Sequence changes in a minibinder against an IstB-like ATP-binding protein domain

The starting design is a 66-residue, three-helix binder modelled against an IstB-like ATP-binding protein domain-containing protein from Erysipelotrichales. All structures and mutational effects described here are computed predictions, not measurements.

Target sequence: MEANEMKALSICERYAATFDSNDKYGLLLHCAADSTAECVSTITKVVSHLGSSIVQADSLTICKNLQMPSGKSSREYKRLLSCDLLIIERLDALLDSSSDVYMVEHIYAVIDGRYKSGKPMVVTIDHDPMSLRDALQEQQQRILDRILERCYPIA

Starting design: MISPEQNRAQLALLEEDEDADLIKKFRRLVESGAPEEELAPLREKLARLKEKFREKRAAIRARFER

The binder's N-terminus and helix 1 lie along target Y152 and reach target I11, R14 and Y15. Helix 2 covers the target helices bearing E13, A17, V46 and H49, while helix 3 crosses target T18 and offers arginines to target D20 and D23. Each step mutates the reference, the best design so far. Residues belong to the binder unless assigned to the target.

Step 1. L13Y/I23W/R43I changes L13, which grazes target R14; I23, which rests on target E13, R14 and A17; and R43, which hydrogen-bonds to the backbone of target H49. Predicted binding is far weaker. No reliable complex emerges, though tryptophan may be too bulky for position 23.

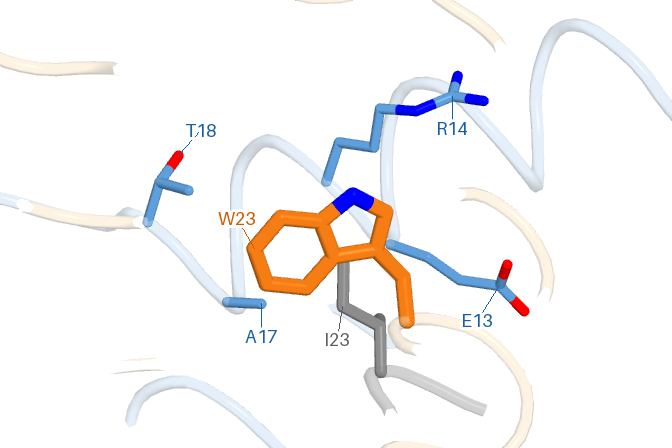
I23W beside target E13, R14, A17 and T18, with the old side chain gray, the new one orange and target residues blue. These views use one predicted model apiece and draw its polar contacts as dashes; the text counts only contacts that most of the models share.

Step 2. L14N/E16G/E65N alters L14, seated against target I11, R14 and Y15; E16, whose backbone hydrogen-bonds to target R14; and E65, barely reaching target Y25. The predicted effect is strongly negative. The binder shifts, N14 keeps only target I11, and G16 loses the hydrogen bond. Polar asparagine probably suits this largely nonpolar patch poorly.

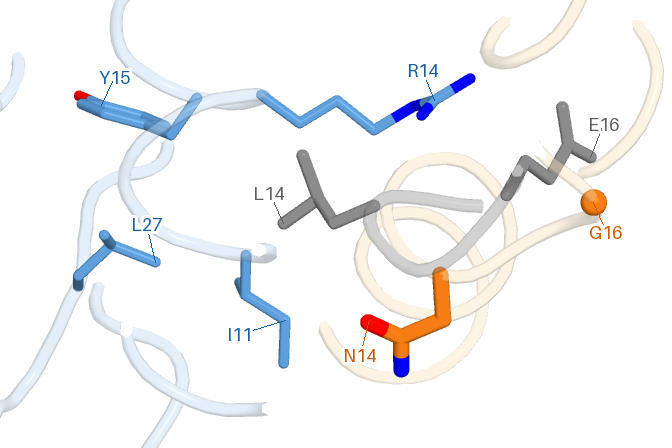
L14N and E16G with target I11, R14, Y15 and L27.

Step 3. D17Q/I23E/F53W replaces D17, at the fringe of target R14, together with I23 and F53, which lies on target T18. This is a much poorer predicted binder. Its placement is uncertain, but E23 would bring negative charge near target E13.

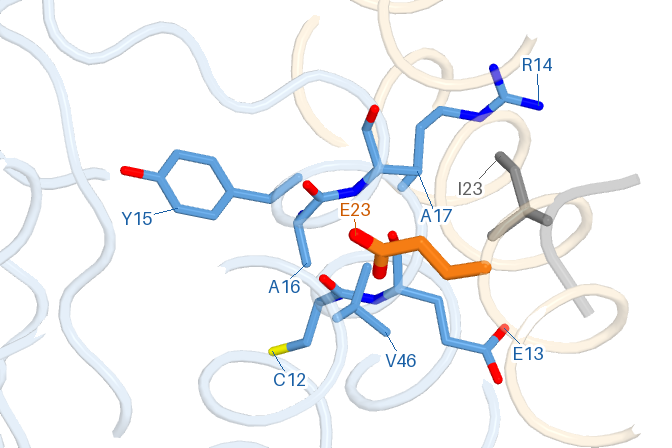
I23E overlaid on the reference pose, near target E13, R14, A17 and V46.

Step 4. In M1E/R27M, M1 skims target E149, while R27 forms a salt bridge with target E13 and contacts target T42 and V46. The variant is predicted to bind more weakly. M27 preserves some packing but cannot pair charges, and E1 approaches acidic target E149. Either could contribute.

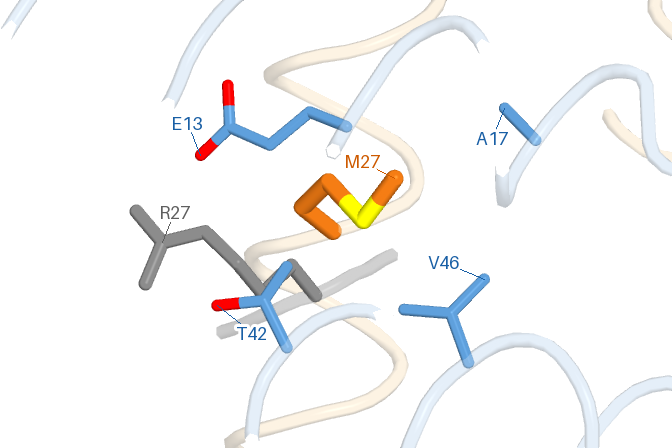
R27M with target E13, A17, T42 and V46.

Step 5. N7F/L14V/R54H changes N7, lightly touching target Y152 and P153, along with L14 and R54, the partner of target D20. The combination is predicted to be highly deleterious. F7 gains packing on target Y152, but H54 loses the salt bridge, and V14, apparently too short, reaches only target I11.

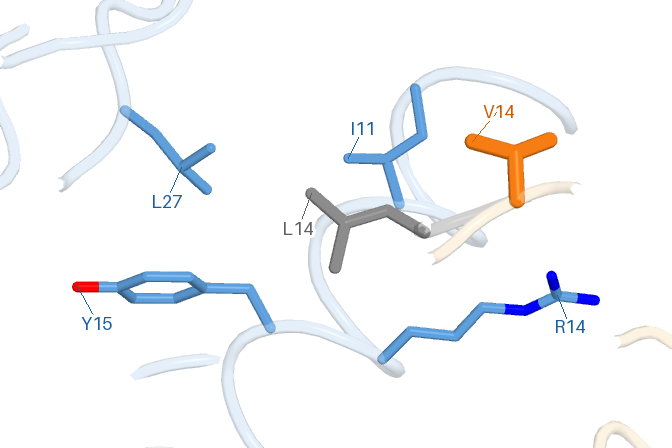
L14V with target I11, R14, Y15 and L27.

Step 6. D19N/R57K involves D19, marginal to target R14, and R57, which bridges target D20 and D23. The pair is predicted to be about neutral, and the reference stays. K57 retains only target D23; new hydrogen bonds from N7 and Q10 to the strand around target Y152 may compensate.

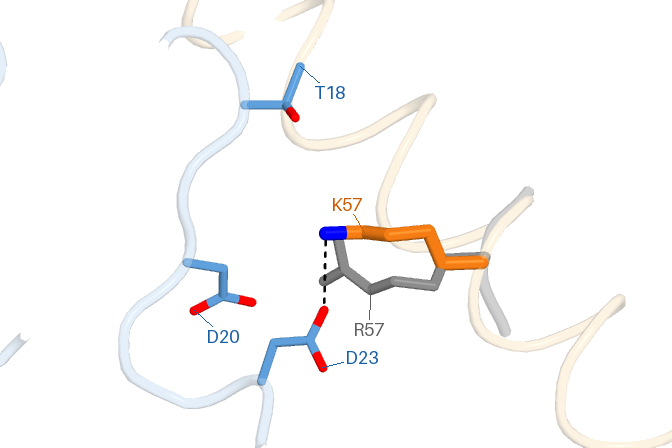
R57K with target T18, D20 and D23.

Step 7. E15Q/A20Q replaces E15, which contacts target I11 and pairs with target K7, and A20, which scarcely reaches target R14. The design is predicted to bind more tightly and becomes the reference. Q15 keeps its packing without the salt bridge, Q20 hydrogen-bonds to target E13 and R14, and binder K24 pairs with target E13. These polar additions plausibly outweigh the loss.

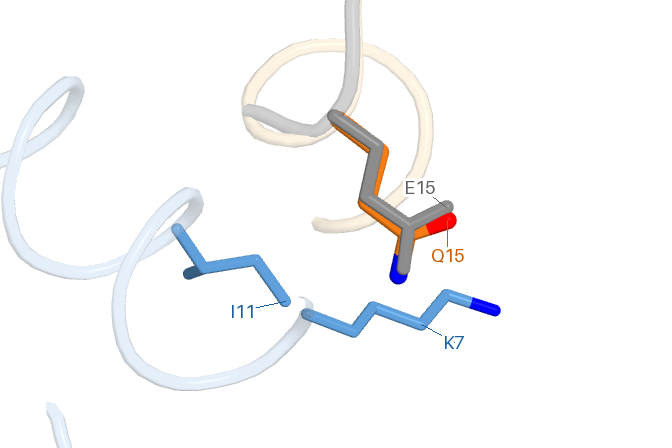
E15Q with target K7 and I11.

Step 8. M1D/V30L alters M1, now lying on target M130 and L148, and V30, which meets target K45 and H49. The predicted effect is negative. D1 bonds to target Y115 and R150 but sits near target E149 and abandons the nonpolar contacts, perhaps a poor exchange. L30 reaches target V46 as F26 loses it.

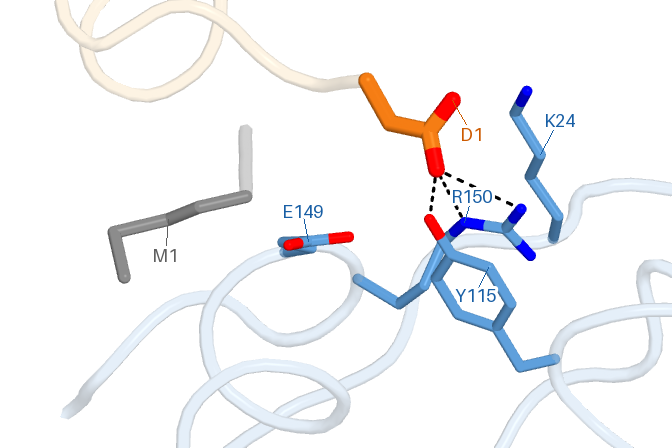
M1D with target K24, Y115, E149 and R150, the old binder overlaid on the new pose.

Step 9. D19L/E65M changes two acids that only brush target R14 and Y25, respectively. Binding is predicted to be much weaker, and the binder has no dependable placement. Such faint original contacts do not explain the result.

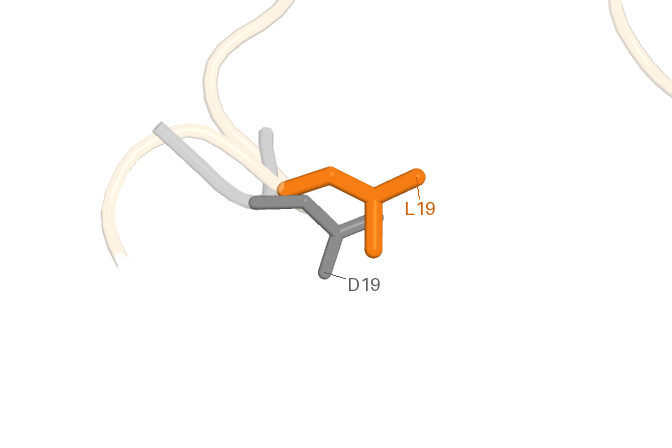
D19L, with no target residue close enough to be drawn.

Step 10. Q20E/R61Y replaces Q20, hydrogen-bonded to target E13 and R14, and R61, which pairs with target D23 and touches target Y25. This is a better predicted binder, and both mutations are kept. E20 makes only glancing contact, whereas Y61 hydrogen-bonds to target D23 and lies against both it and target Y25. The ring's combination of packing and polar bonding is a likely, though unisolated, cause.

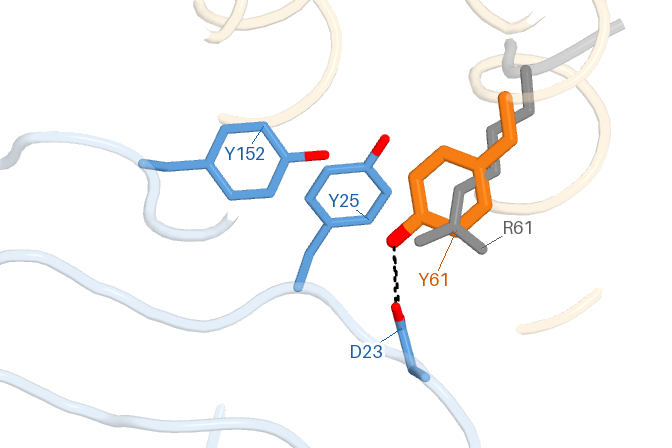
R61Y with target D23, Y25 and Y152.

Step 11. Q15E/I23E/V30P changes Q15, against target K7 and I11, plus helix 2 residues I23 and V30, against target A17 and H49, respectively. The set is predicted to be severely deleterious, leaving no credible pose. Proline may distort the helix, and E23 again puts charge in a packing position.

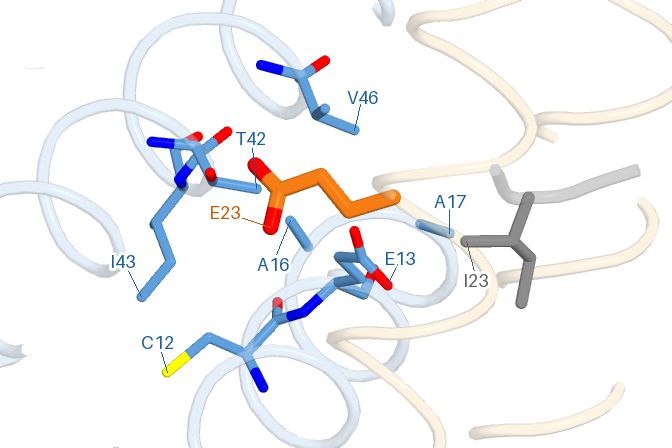
I23E overlaid on the reference pose, near target E13, A17, T42 and V46.

Step 12. L14Y/I23K replaces two aliphatic residues that both contact target R14. The variant is predicted to bind far more weakly. Y14 keeps leucine's partners, but K23 brings positive charge beside target R14, and the backbone of E18 loses its hydrogen bond to that arginine. Repulsion is a plausible cause.

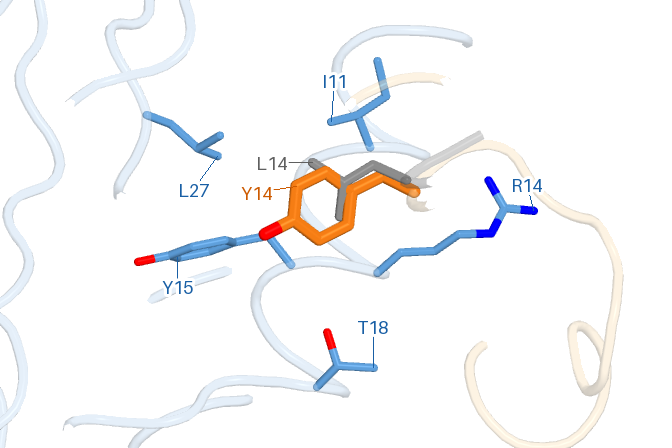
L14Y with target I11, R14, Y15, T18 and L27.

Step 13. I23V/R57K shortens I23, on target E13, R14 and A17, and swaps the arginine spanning target D20 and D23. The result is a poorer predicted binder. V23 no longer reaches target R14, and K57 releases target D20. Since R57K was tolerated in step 6, the smaller valine is the likelier cause.

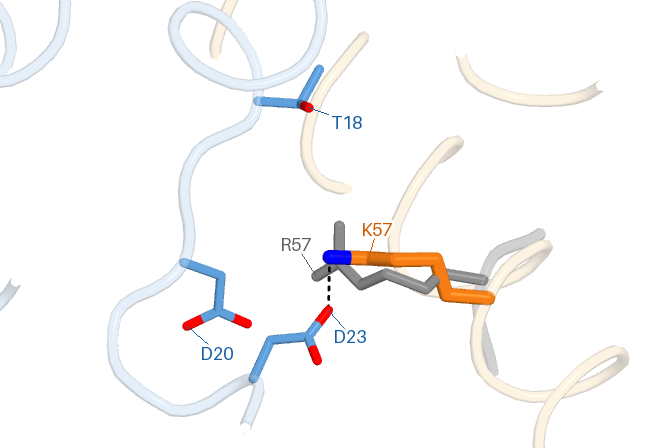
R57K with target T18, D20 and D23.

Step 14. L14A/R57Y replaces the leucine on target I11, R14 and Y15 and the arginine serving target D20 and D23. The predicted effect is sharply negative. No trustworthy structure results, but nonpolar packing and charge pairing presumably both suffer.

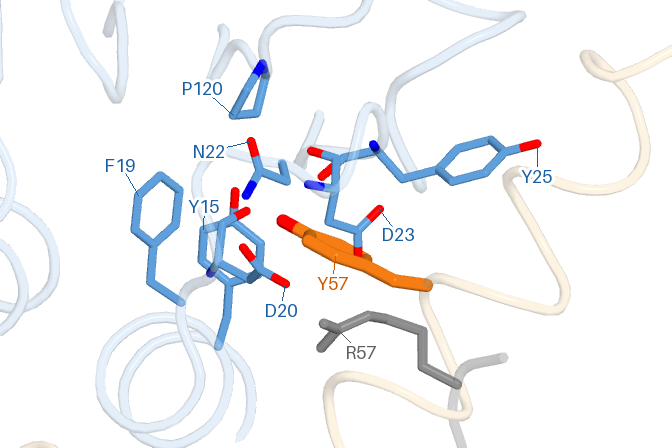
R57Y overlaid on the reference pose, near target F19, D20, D23 and Y25.

Step 15. L14I/Y61F/E65R changes L14 again, along with Y61, hydrogen-bonded to target D23, and E65, now bonded to target K24 and Y25. Predicted binding weakens greatly, and the pose is unresolved. F61 lacks the bonding hydroxyl, R65 could repel target K24, and isoleucine's branching may fit poorly.

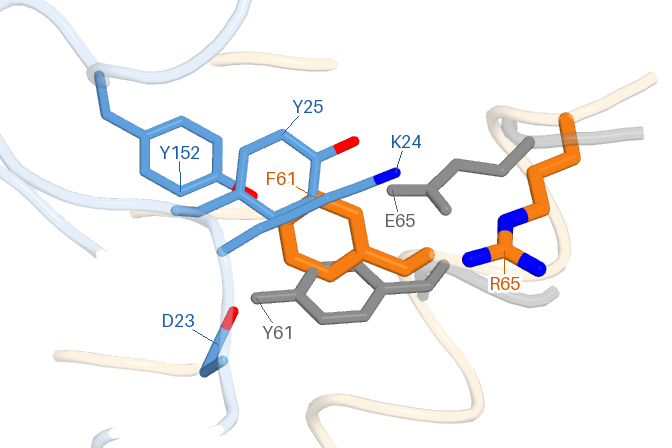
Y61F and E65R overlaid on the reference pose, near target D23, K24, Y25 and Y152.

Step 16. Q10I/E16S/E20Q alters Q10, on target Y152; E16, with its backbone bond to target R14; and E20, loosely adjoining target S10 and R14. Together they are predicted to be beneficial and form the new reference. The contacts are essentially unchanged, so they offer no clear explanation, although isoleucine may suit the tyrosine ring better.

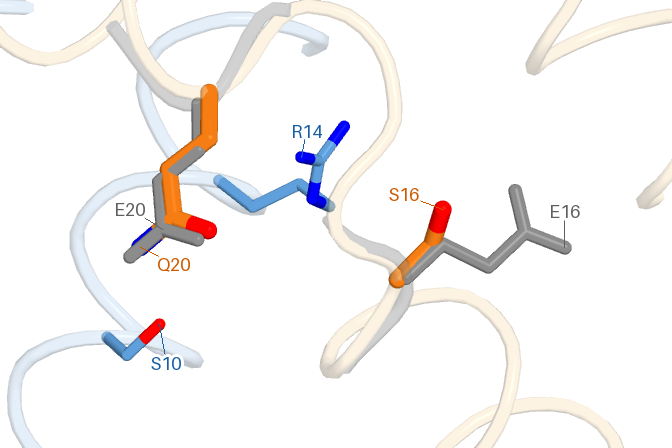
E20Q and E16S with target S10 and R14.

Step 17. L14M/E31F replaces L14, on target I11, R14 and Y15, and E31, at the edge of target T42 and K45. Predicted binding is essentially unchanged, so neither is retained. M14 trades target R14 for target L27, and F31 covers target S41, T42 and K45. Flexible, nonpolar methionine may substitute adequately, or F31 may mask a loss.

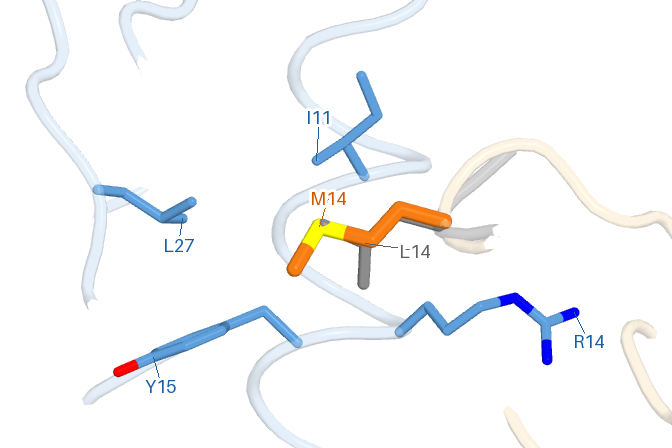
L14M with target I11, R14, Y15 and L27.

Step 18. I2L/Q6E/I10F changes I2, nestled against target Y25 and E149 through Y152; Q6, hydrogen-bonded to target Y25 and Y152; and I10, on target Y152. The variant is predicted to bind much more weakly. F10 still meets target Y152, but L2 keeps only the tyrosines and loses a backbone bond to target L148, while E6 loses its hydrogen bonds. The N-terminal segment appears to loosen.

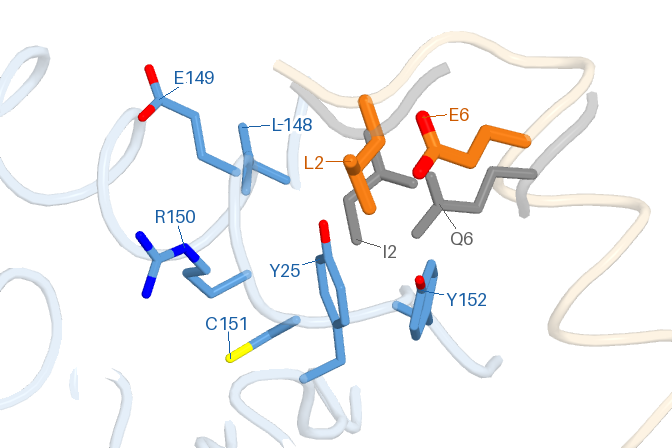
I2L and Q6E with target Y25 and L148 through Y152.

The best design is that of step 16, carrying Q10I/E15Q/E16S/A20Q/R61Y. It has a confidently modelled interface and is a far better predicted binder than the start.

Final design: MISPEQNRAILALLQSDEDQDLIKKFRRLVESGAPEEELAPLREKLARLKEKFREKRAAIYARFER

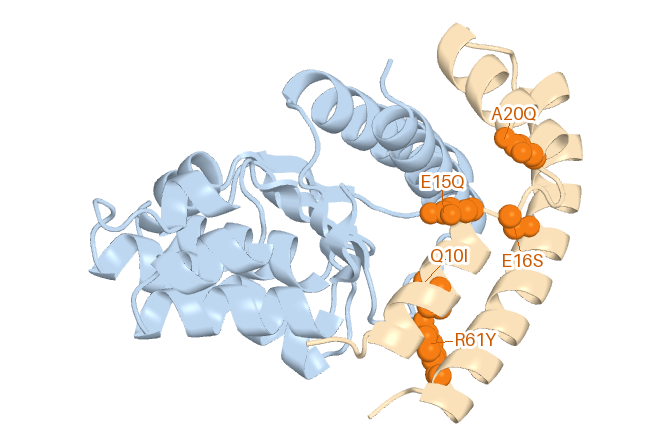
The final complex, with the target pale blue, the binder pale orange and side chains differing from the start as orange spheres.

Although every mutation was tested in combination, the predictions favor a consistent arrangement. Around target R14, they favor leucine, or possibly methionine, at binder position 14, isoleucine at 23, and backbone hydrogen bonds from 16 and 18, with neutral glutamines at 15 and 20. Around target Y25 and Y152, they favor I2, hydrogen-bonding Q6 and aliphatic I10. F26 and V30 supply nonpolar cover near target H49. R27 complements target E13, R54 and a basic residue at 57 meet target D20 and D23, Y61 offers a ring and hydroxyl, and E65 pairs with target K24. The predictions disfavor combinations that place an acid at position 1, charge or altered bulk at 23, a small or polar residue at 14, or proline in helix 2.